The target is an OmpH family outer membrane protein from Leeia: MVGAAASPGVKIDKLSGLEIKLIKMLRSLAIAVAVIATGASAAELKIGVVNTDRLFQQSAPAQKINKRLQDEFSKKDANLQQMRQQLKDLQNDLEKNDATLSDSDKAKKQAQIRDLNTRYQRSEREFREDLNTRQGEEMAKLQELAIKAVRQLAETEKFDLILQGQDLAYVSPRVDVTDKILKLMGDK

The starting design is a 64-residue minibinder: MTFEEMEALMFDEYRRRVDSGEDASFAEMYIFARANGMSLSEYLNIWFALFLRIERYRRAMRRR

Folding the sequences together gives this model.
């Protein structure tokens, strides 16, 4: 059956040759633009924020260090306070009995007070030196543990940057890594 | 005293000593705390709360 009359669109077929080439060119350009736009959105910085004051106040190792220093120094401190009270009591006793003590008895009591004060001053100097040394050692350990935990989190969760932020106006839960760091510090 | 009042007292004294060049070591600050009725335990708790604020203040004063 050969009966299809030529349609009024014959000119459309000849123009469609140029239109098809243009449409193909526009489609290729649109595909290229879409690929570029997709690639331009590929990377984001991953930023965390840590409240380091909380690490030193609330971390398991911070609490452990605090207890260890209390246990280490509590008896030494109590002994110093006992010596101080003994000095006060002896001095008060000398003052109250000044009129009734012989010169010999006063001299003996004054010697006793001097001897106790010498021991007190020596013991307090040793306490101060030990306290300063031990605190410095324990704080260095805590700082090292905190740095290690921050580094471990950054490597594991692929953070590009973790900021210290104690006084920031706003930190969203998404970027706040403080609780994660606290947990890692508890693992040793 | 409350913990906040103790914290403020200790930080104010620390700053005063640093500003005047007076001894602000850990042991000297404990002697001050004890003179104000704090136990060793109370002082240590305050110190852990203040440690980084103290370090930031000390660093800032070295720049002047």
């Amino acid at each position: 059956m050969v009966g299809a009359a030529a349609s009024p669109g014959v000119k459309i077929d000849k123009l469609s040759g140029l239109e098809i080439k243009l449409i193909k060119m526009l489609r290729s350009l649109a595909i290229a633009v879409a690929v570029i736009a997709t690639g331009a959105s590929a990377a984001e910085l991953k930023i965390g924020v840590v409240n380091t004051d909380r690490l030193f106040q609330q971390s398991a190792p911070a609490q452990k260090i605090n207890k260890r220093l209390q246990d280490e120094f509590s008896k030494k401190d109590a002994n110093l306070q006992q010596m101080r009270q003994q000095l006060k009591d002896l001095q008060n006793d000398l003052e109250k009995n000044d009129a009734t003590l012989s010169d010999s008895d006063k001299a003996k009591k004054q010697a006793q007070i001097r001897d106790l004060n010498t021991r007190y001053q020596r013991s307090e100097r040793e306490f101060r030196e030990d306290l300063n040394t031990r605190q410095g050692e324990e704080m260095a350990k805590l700082q090292e543990l905190a740095i290690k935990a921050v580094r471990q989190l950054a490597e594991t969760e692929k953070f590009d940057l973790i900021l210290q932020g104690q006084d920031l106006a706003y930190v969203s839960p998404r970027v706040d890594v403080t609780d994660k760091i606290l947990k890692l510090m508890g693992d040793k | 005293m409350t913990f906040e009042e103790m914290e403020a007292l200790m930080f104010d004294e620390y700053r005063r000593r640093v500003d005047s060049g007076e001894d602000a070591s850990f042991a000297e600050m404990y002697i001050f705390a004890r003179a104000n009725g704090m136990s060793l335990s109370e002082y240590l708790n305050i110190w852990f709360a203040l440690f980084l604020r103290i370090e930031r203040y000390r660093r800032a004063m070295r720049r002047r």

The site is mostly helical. The binder's second helix lies against the target's Asp77 and the stretch from Phe127 to Gln135, while its third helix meets the target's Thr52 to Phe73, along with Gln135 and Met139. Every structure here, and every gain, loss or tie in binding, is computed rather than measured.

## Valine at 41

Q: What does S41V do in the binder's third helix?

A: It is expected to be an equally strong binder. Serine hydrogen-bonds to the target's Gln70, whereas valine, lacking a hydroxyl, only rests against it. That bond appears dispensable, and the starting sequence remains the working design.

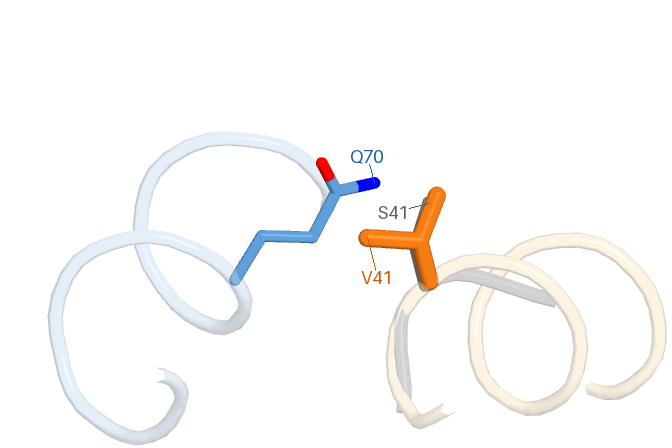
S41V beside the target's Gln70, with the old side chain gray, the new one orange and target residues blue. In every panel, a dashed line is a polar contact in that particular model; the text follows the consensus of the predictions, so the two can differ.

## Histidine at 25

Q: What about S25H, in the loop before the second helix?

A: Predicted strength stays about level. Serine grazes the target's Asn132, and histidine finds no lasting partner. The binder shifts: its Phe26 loses its contacts, while its Ala27, Ile31 and Leu40 gain new ones, which may compensate. Ser25 stays.

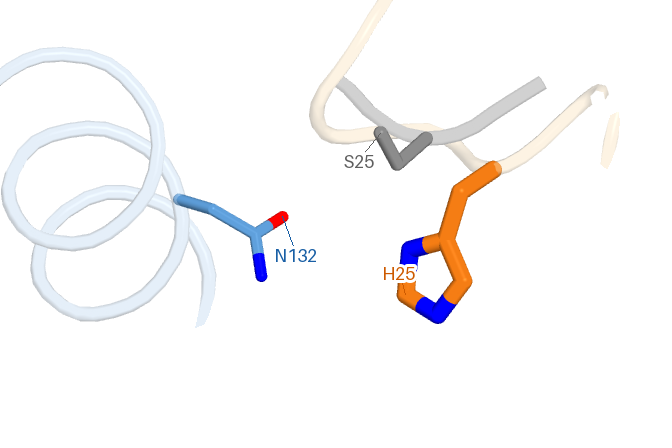
S25H near the target's Asn132.

## Proline at 26

Q: How does F26P fare at the start of the second helix?

A: This variant is expected to be a stronger binder and becomes the working design. Phenylalanine lies against the target's Leu131 and Gln135, with a backbone hydrogen bond to Asn132. Proline has no backbone NH to donate and instead nestles against Asn132 and Gln135.

Elsewhere, the binder's Tyr43 gains packing and a hydrogen bond with the target's Gln135, and its Leu40 reaches the target's Ser74, though its Tyr30 and Arg34 lose some packing. Proline often suits a helix's first turn, and its compact ring may let the binder settle better.

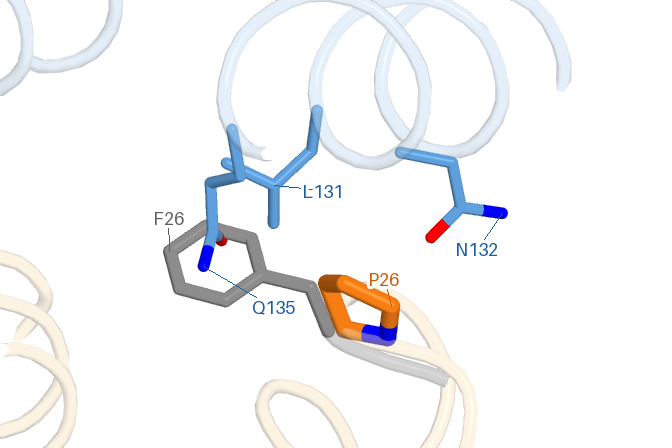
F26P with the target's Leu131, Asn132 and Gln135.

## Alanine at 52

Q: What follows from L52A, farther along the third helix?

A: A stronger binder is expected, so Ala52 joins Pro26 in the working design. Leucine contacts the target's Thr52 and Phe56; alanine keeps both and adds Asp53. That a smaller residue reaches more neighbours suggests that leucine's branched, nonpolar bulk fits this partly polar spot poorly.

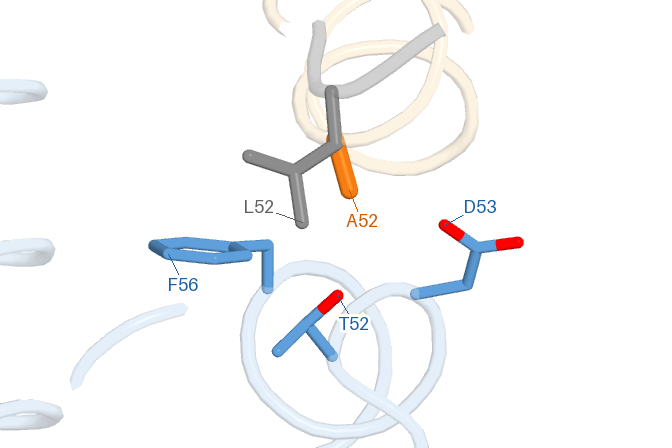
L52A with the target's Thr52, Asp53 and Phe56.

## Leucine at 3

Q: Does F3L, in the first helix, make a difference?

A: The variant is expected to be neither a stronger nor a weaker binder. Phenylalanine only brushes the target's Gln57, and leucine has no stable contact, so there seems little to lose here. The binder's Arg34 also drops its hydrogen bond to the target's Gln81. Phe3 is retained.

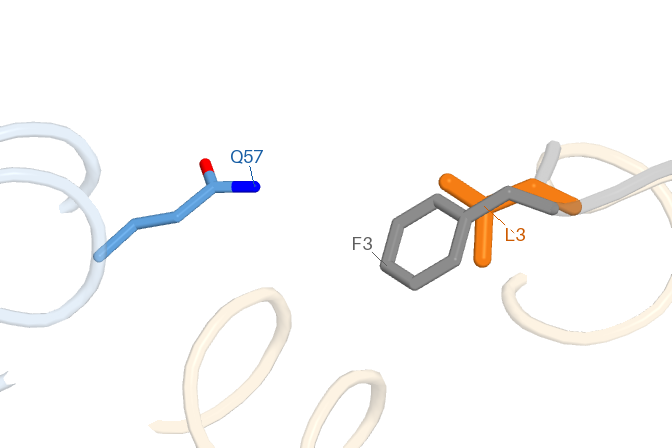
F3L near the target's Gln57.

## Lysine at 34

Q: What happens when R34K swaps one positive charge for another in the second helix?

A: Expected binding hardly moves. Arginine lies against the target's Gln81 and hydrogen-bonds to it, while lysine forms a salt bridge with the target's Asp77. One polar interaction plausibly stands in for the other, and the working design keeps arginine.

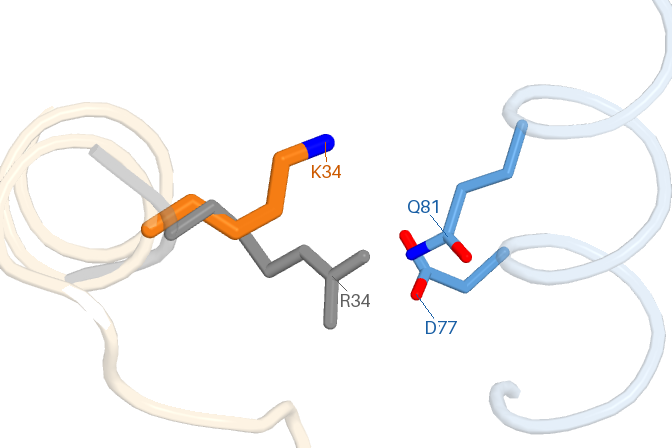
R34K with the target's Asp77 and Gln81.

## Phenylalanine at 52

Q: How does A52F, which brings in an aromatic ring, compare?

A: It is expected to be a weaker binder. Phenylalanine keeps alanine's contacts with the target's Thr52 and Phe56 but loses Asp53, and the salt bridge from the binder's Arg56 to that aspartate disappears too. The rigid ring may hold this end of the helix away from the target. Alanine stays.

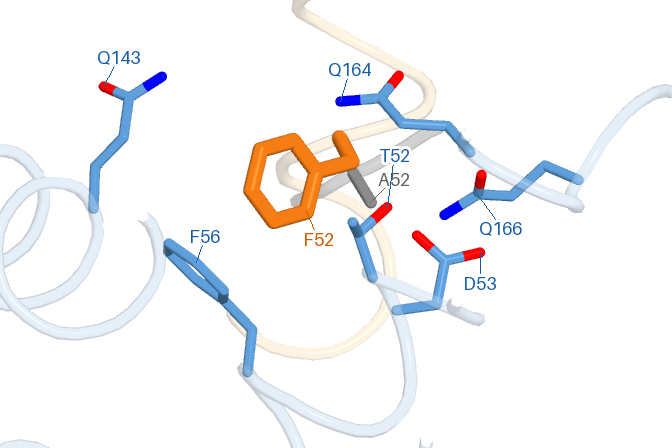
A52F among the target's Thr52, Asp53, Phe56 and neighbouring glutamines.

## Serine at 43

Q: What comes of Y43S in the third helix?

A: The expectation is a weaker binder, so tyrosine stays. Tyrosine both presses against the target's Gln135 and hydrogen-bonds to it. Serine also carries a hydroxyl but is probably too short to deliver it, and makes no lasting contact. The binder's Pro26, Arg34 and Leu40 each lose an interaction as well, and new packing by its Ser41, Asn45 and Phe48 apparently fails to compensate.

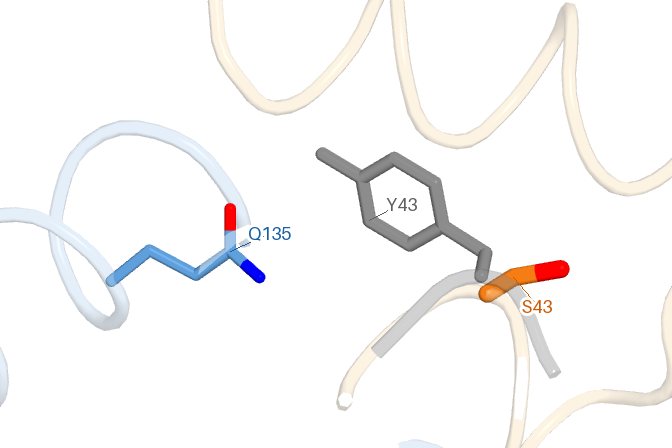
Y43S beside the target's Gln135.

## Arginine at 41

Q: What does a long, charged side chain do in S41R?

A: A binder of similar strength is expected. As with valine, serine's hydrogen bond to the target's Gln70 gives way to simple packing. Arginine's charge finds no partner on the target, and the substitution is not carried forward.

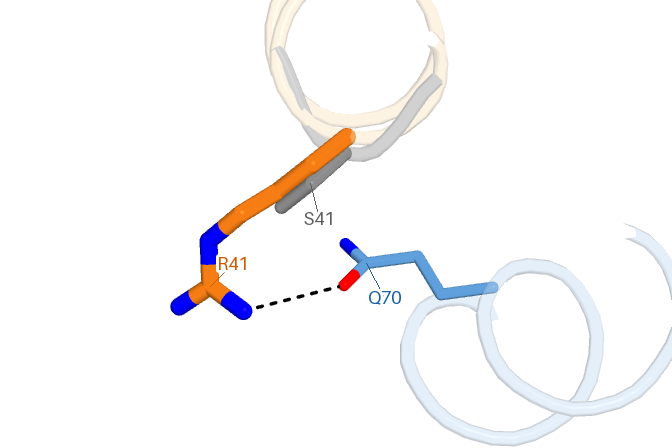
S41R beside the target's Gln70.

## Histidine at 51

Q: How does F51H, a more polar ring in the third helix, perform?

A: Predicted affinity is essentially unchanged. Phenylalanine touches the target's Phe56, Met139 and Gln143. Histidine keeps the first two, while the binder's Ala52 loses contact with the target's Phe56. A flat ring against those two nonpolar residues may be enough. Phe51 remains.

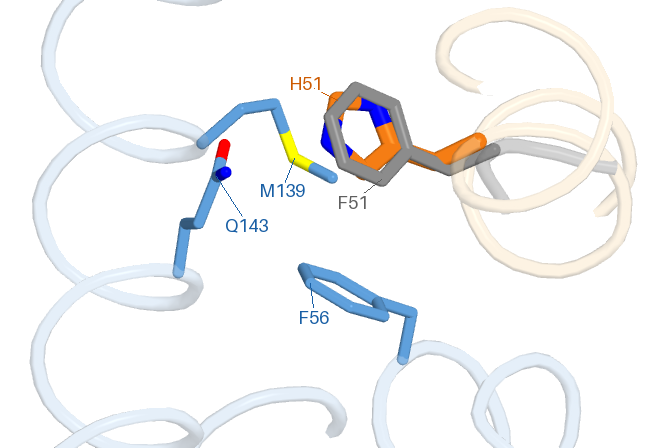
F51H with the target's Phe56, Met139 and Gln143.

## Glycine at 52

Q: What if A52G removes the side chain altogether?

A: The variant is expected to be about as strong a binder as the working design, which keeps alanine. Glycine only skims the target's Asp53 and Phe56, where alanine sits against both and Thr52. Alanine's advantage over leucine may therefore owe more to relieving a poor fit than to its own packing.

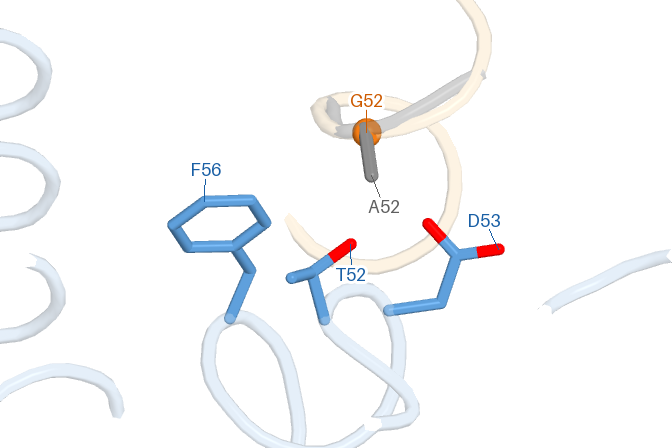
A52G with the target's Thr52, Asp53 and Phe56.

## Arginine at 52

Q: And what does A52R do at the same position?

A: Neither a stronger nor a weaker binder is expected, and Ala52 stays. Arginine keeps all three of alanine's contacts and adds hydrogen bonds to the target's Thr52 and Gln164. Elsewhere, the binder's Ala49 gains a backbone hydrogen bond, while its Arg34 and Ser41 each lose a hydrogen bond. Size alone cannot explain this position: unlike leucine or phenylalanine, arginine can probably bend its polar tip toward suitable partners.

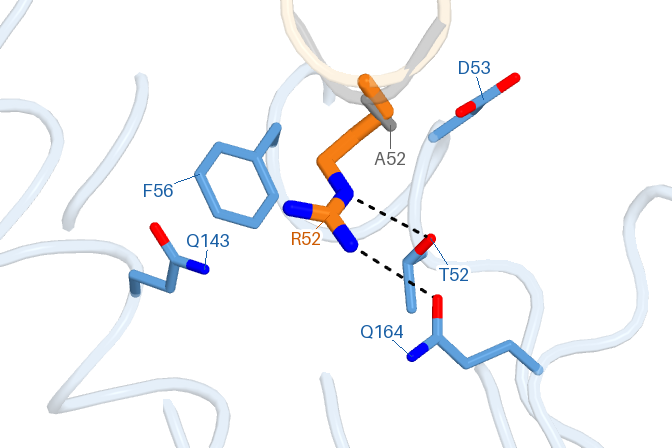
A52R among the target's Thr52, Asp53, Phe56, Gln143 and Gln164.

## Glutamine at 34

Q: What is the effect of removing a charge with R34Q?

A: Binding is predicted to hold steady. Glutamine gives up arginine's hydrogen bond and packing with the target's Gln81, and only grazes that residue and Asp77. Together with the lysine variant, this suggests that neither the charge nor a particular partner matters much here. Arg34 is kept.

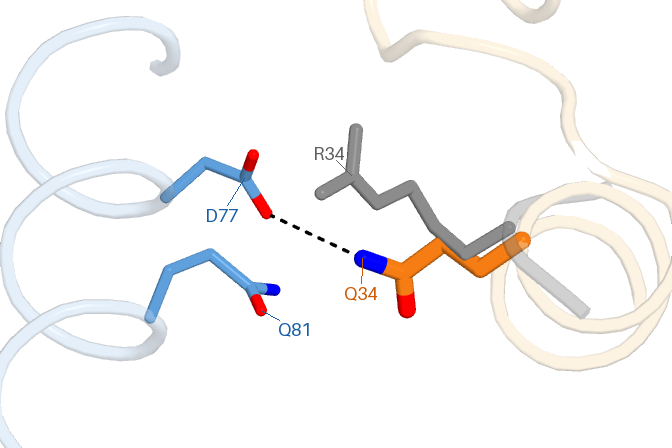
R34Q with the target's Asp77 and Gln81.

## Tyrosine at 25

Q: What does S25Y bring to the loop?

A: It is expected to be a comparable binder. Tyrosine, like serine, has only a glancing contact with the target's Asn132. As with histidine, the ring seems to find nothing to lie against, and the working design is unchanged.

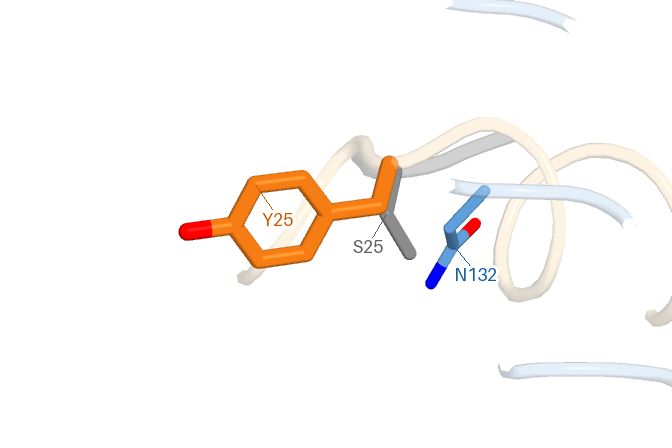
S25Y near the target's Asn132.

## Alanine at 41

Q: How does the binder respond when S41A deletes a hydroxyl?

A: Its expected strength is much the same, so serine remains. Alanine loses the hydrogen bond to the target's Gln70 and scarcely reaches that residue. This supports the inference that the bond adds little, perhaps because water can satisfy the glutamine equally well.

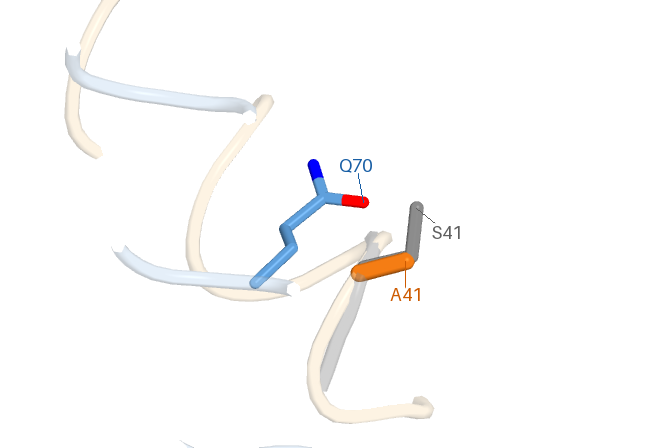
S41A beside the target's Gln70.

## Lysine at 49

Q: Where does A49K, in the third helix, leave the design?

A: About level in predicted strength, and the substitution is not adopted. Both residues rest against the target's Gln57. The lysine variant adds a backbone hydrogen bond to it, but the binder's Ala52 loses contact with the target's Phe56. These small changes may offset each other.

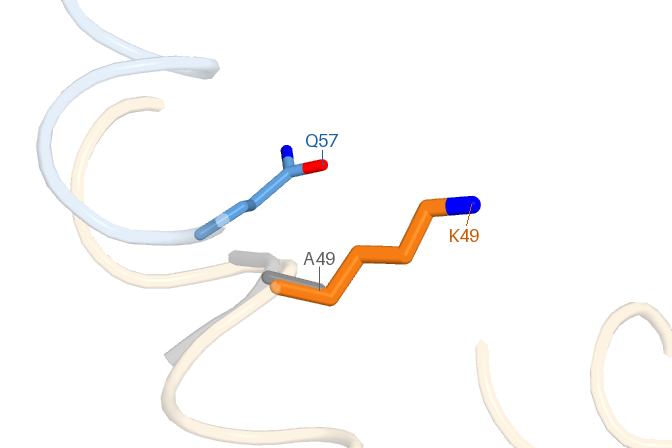
A49K beside the target's Gln57.

## What the target wants

The best design carries F26P and L52A and is expected to be a stronger binder than the start: MTFEEMEALMFDEYRRRVDSGEDASPAEMYIFARANGMSLSEYLNIWFALFARIERYRRAMRRR

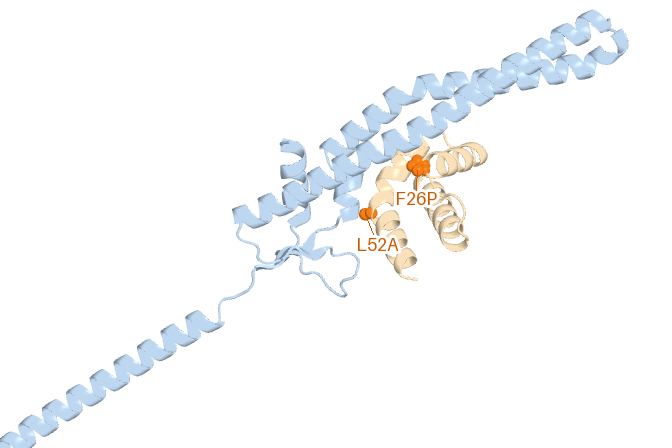
The whole final complex, with the target pale blue, the binder pale orange and the side chains that differ from the start as orange spheres.

In the confidently modelled interface, the binder's Leu40, Leu44, Trp47, Phe48 and Phe51 form a nonpolar face, with Phe48 reaching the target's Ala62, Ile65, Leu69, Met139 and Leu142. The binder's Tyr30 covers the target's Phe127 and Leu131 and hydrogen-bonds to Asp77, and its Arg56 pairs with the target's Asp53. Of these positions only 51 is varied, and it accepts histidine, so the case for the others rests on contacts alone.

The predictions favor proline over phenylalanine at binder position 26, and tyrosine at 43, long enough to lie against the target's Gln135 and hydrogen-bond to it. At binder position 52 they favor alanine, with glycine or flexible, polar arginine about as good. Positions 3, 25, 34, 41 and 49 tolerate the substitutions tried, without gain. The changes they weigh against are shortening Tyr43 to serine and placing bulky, nonpolar leucine or phenylalanine at 52.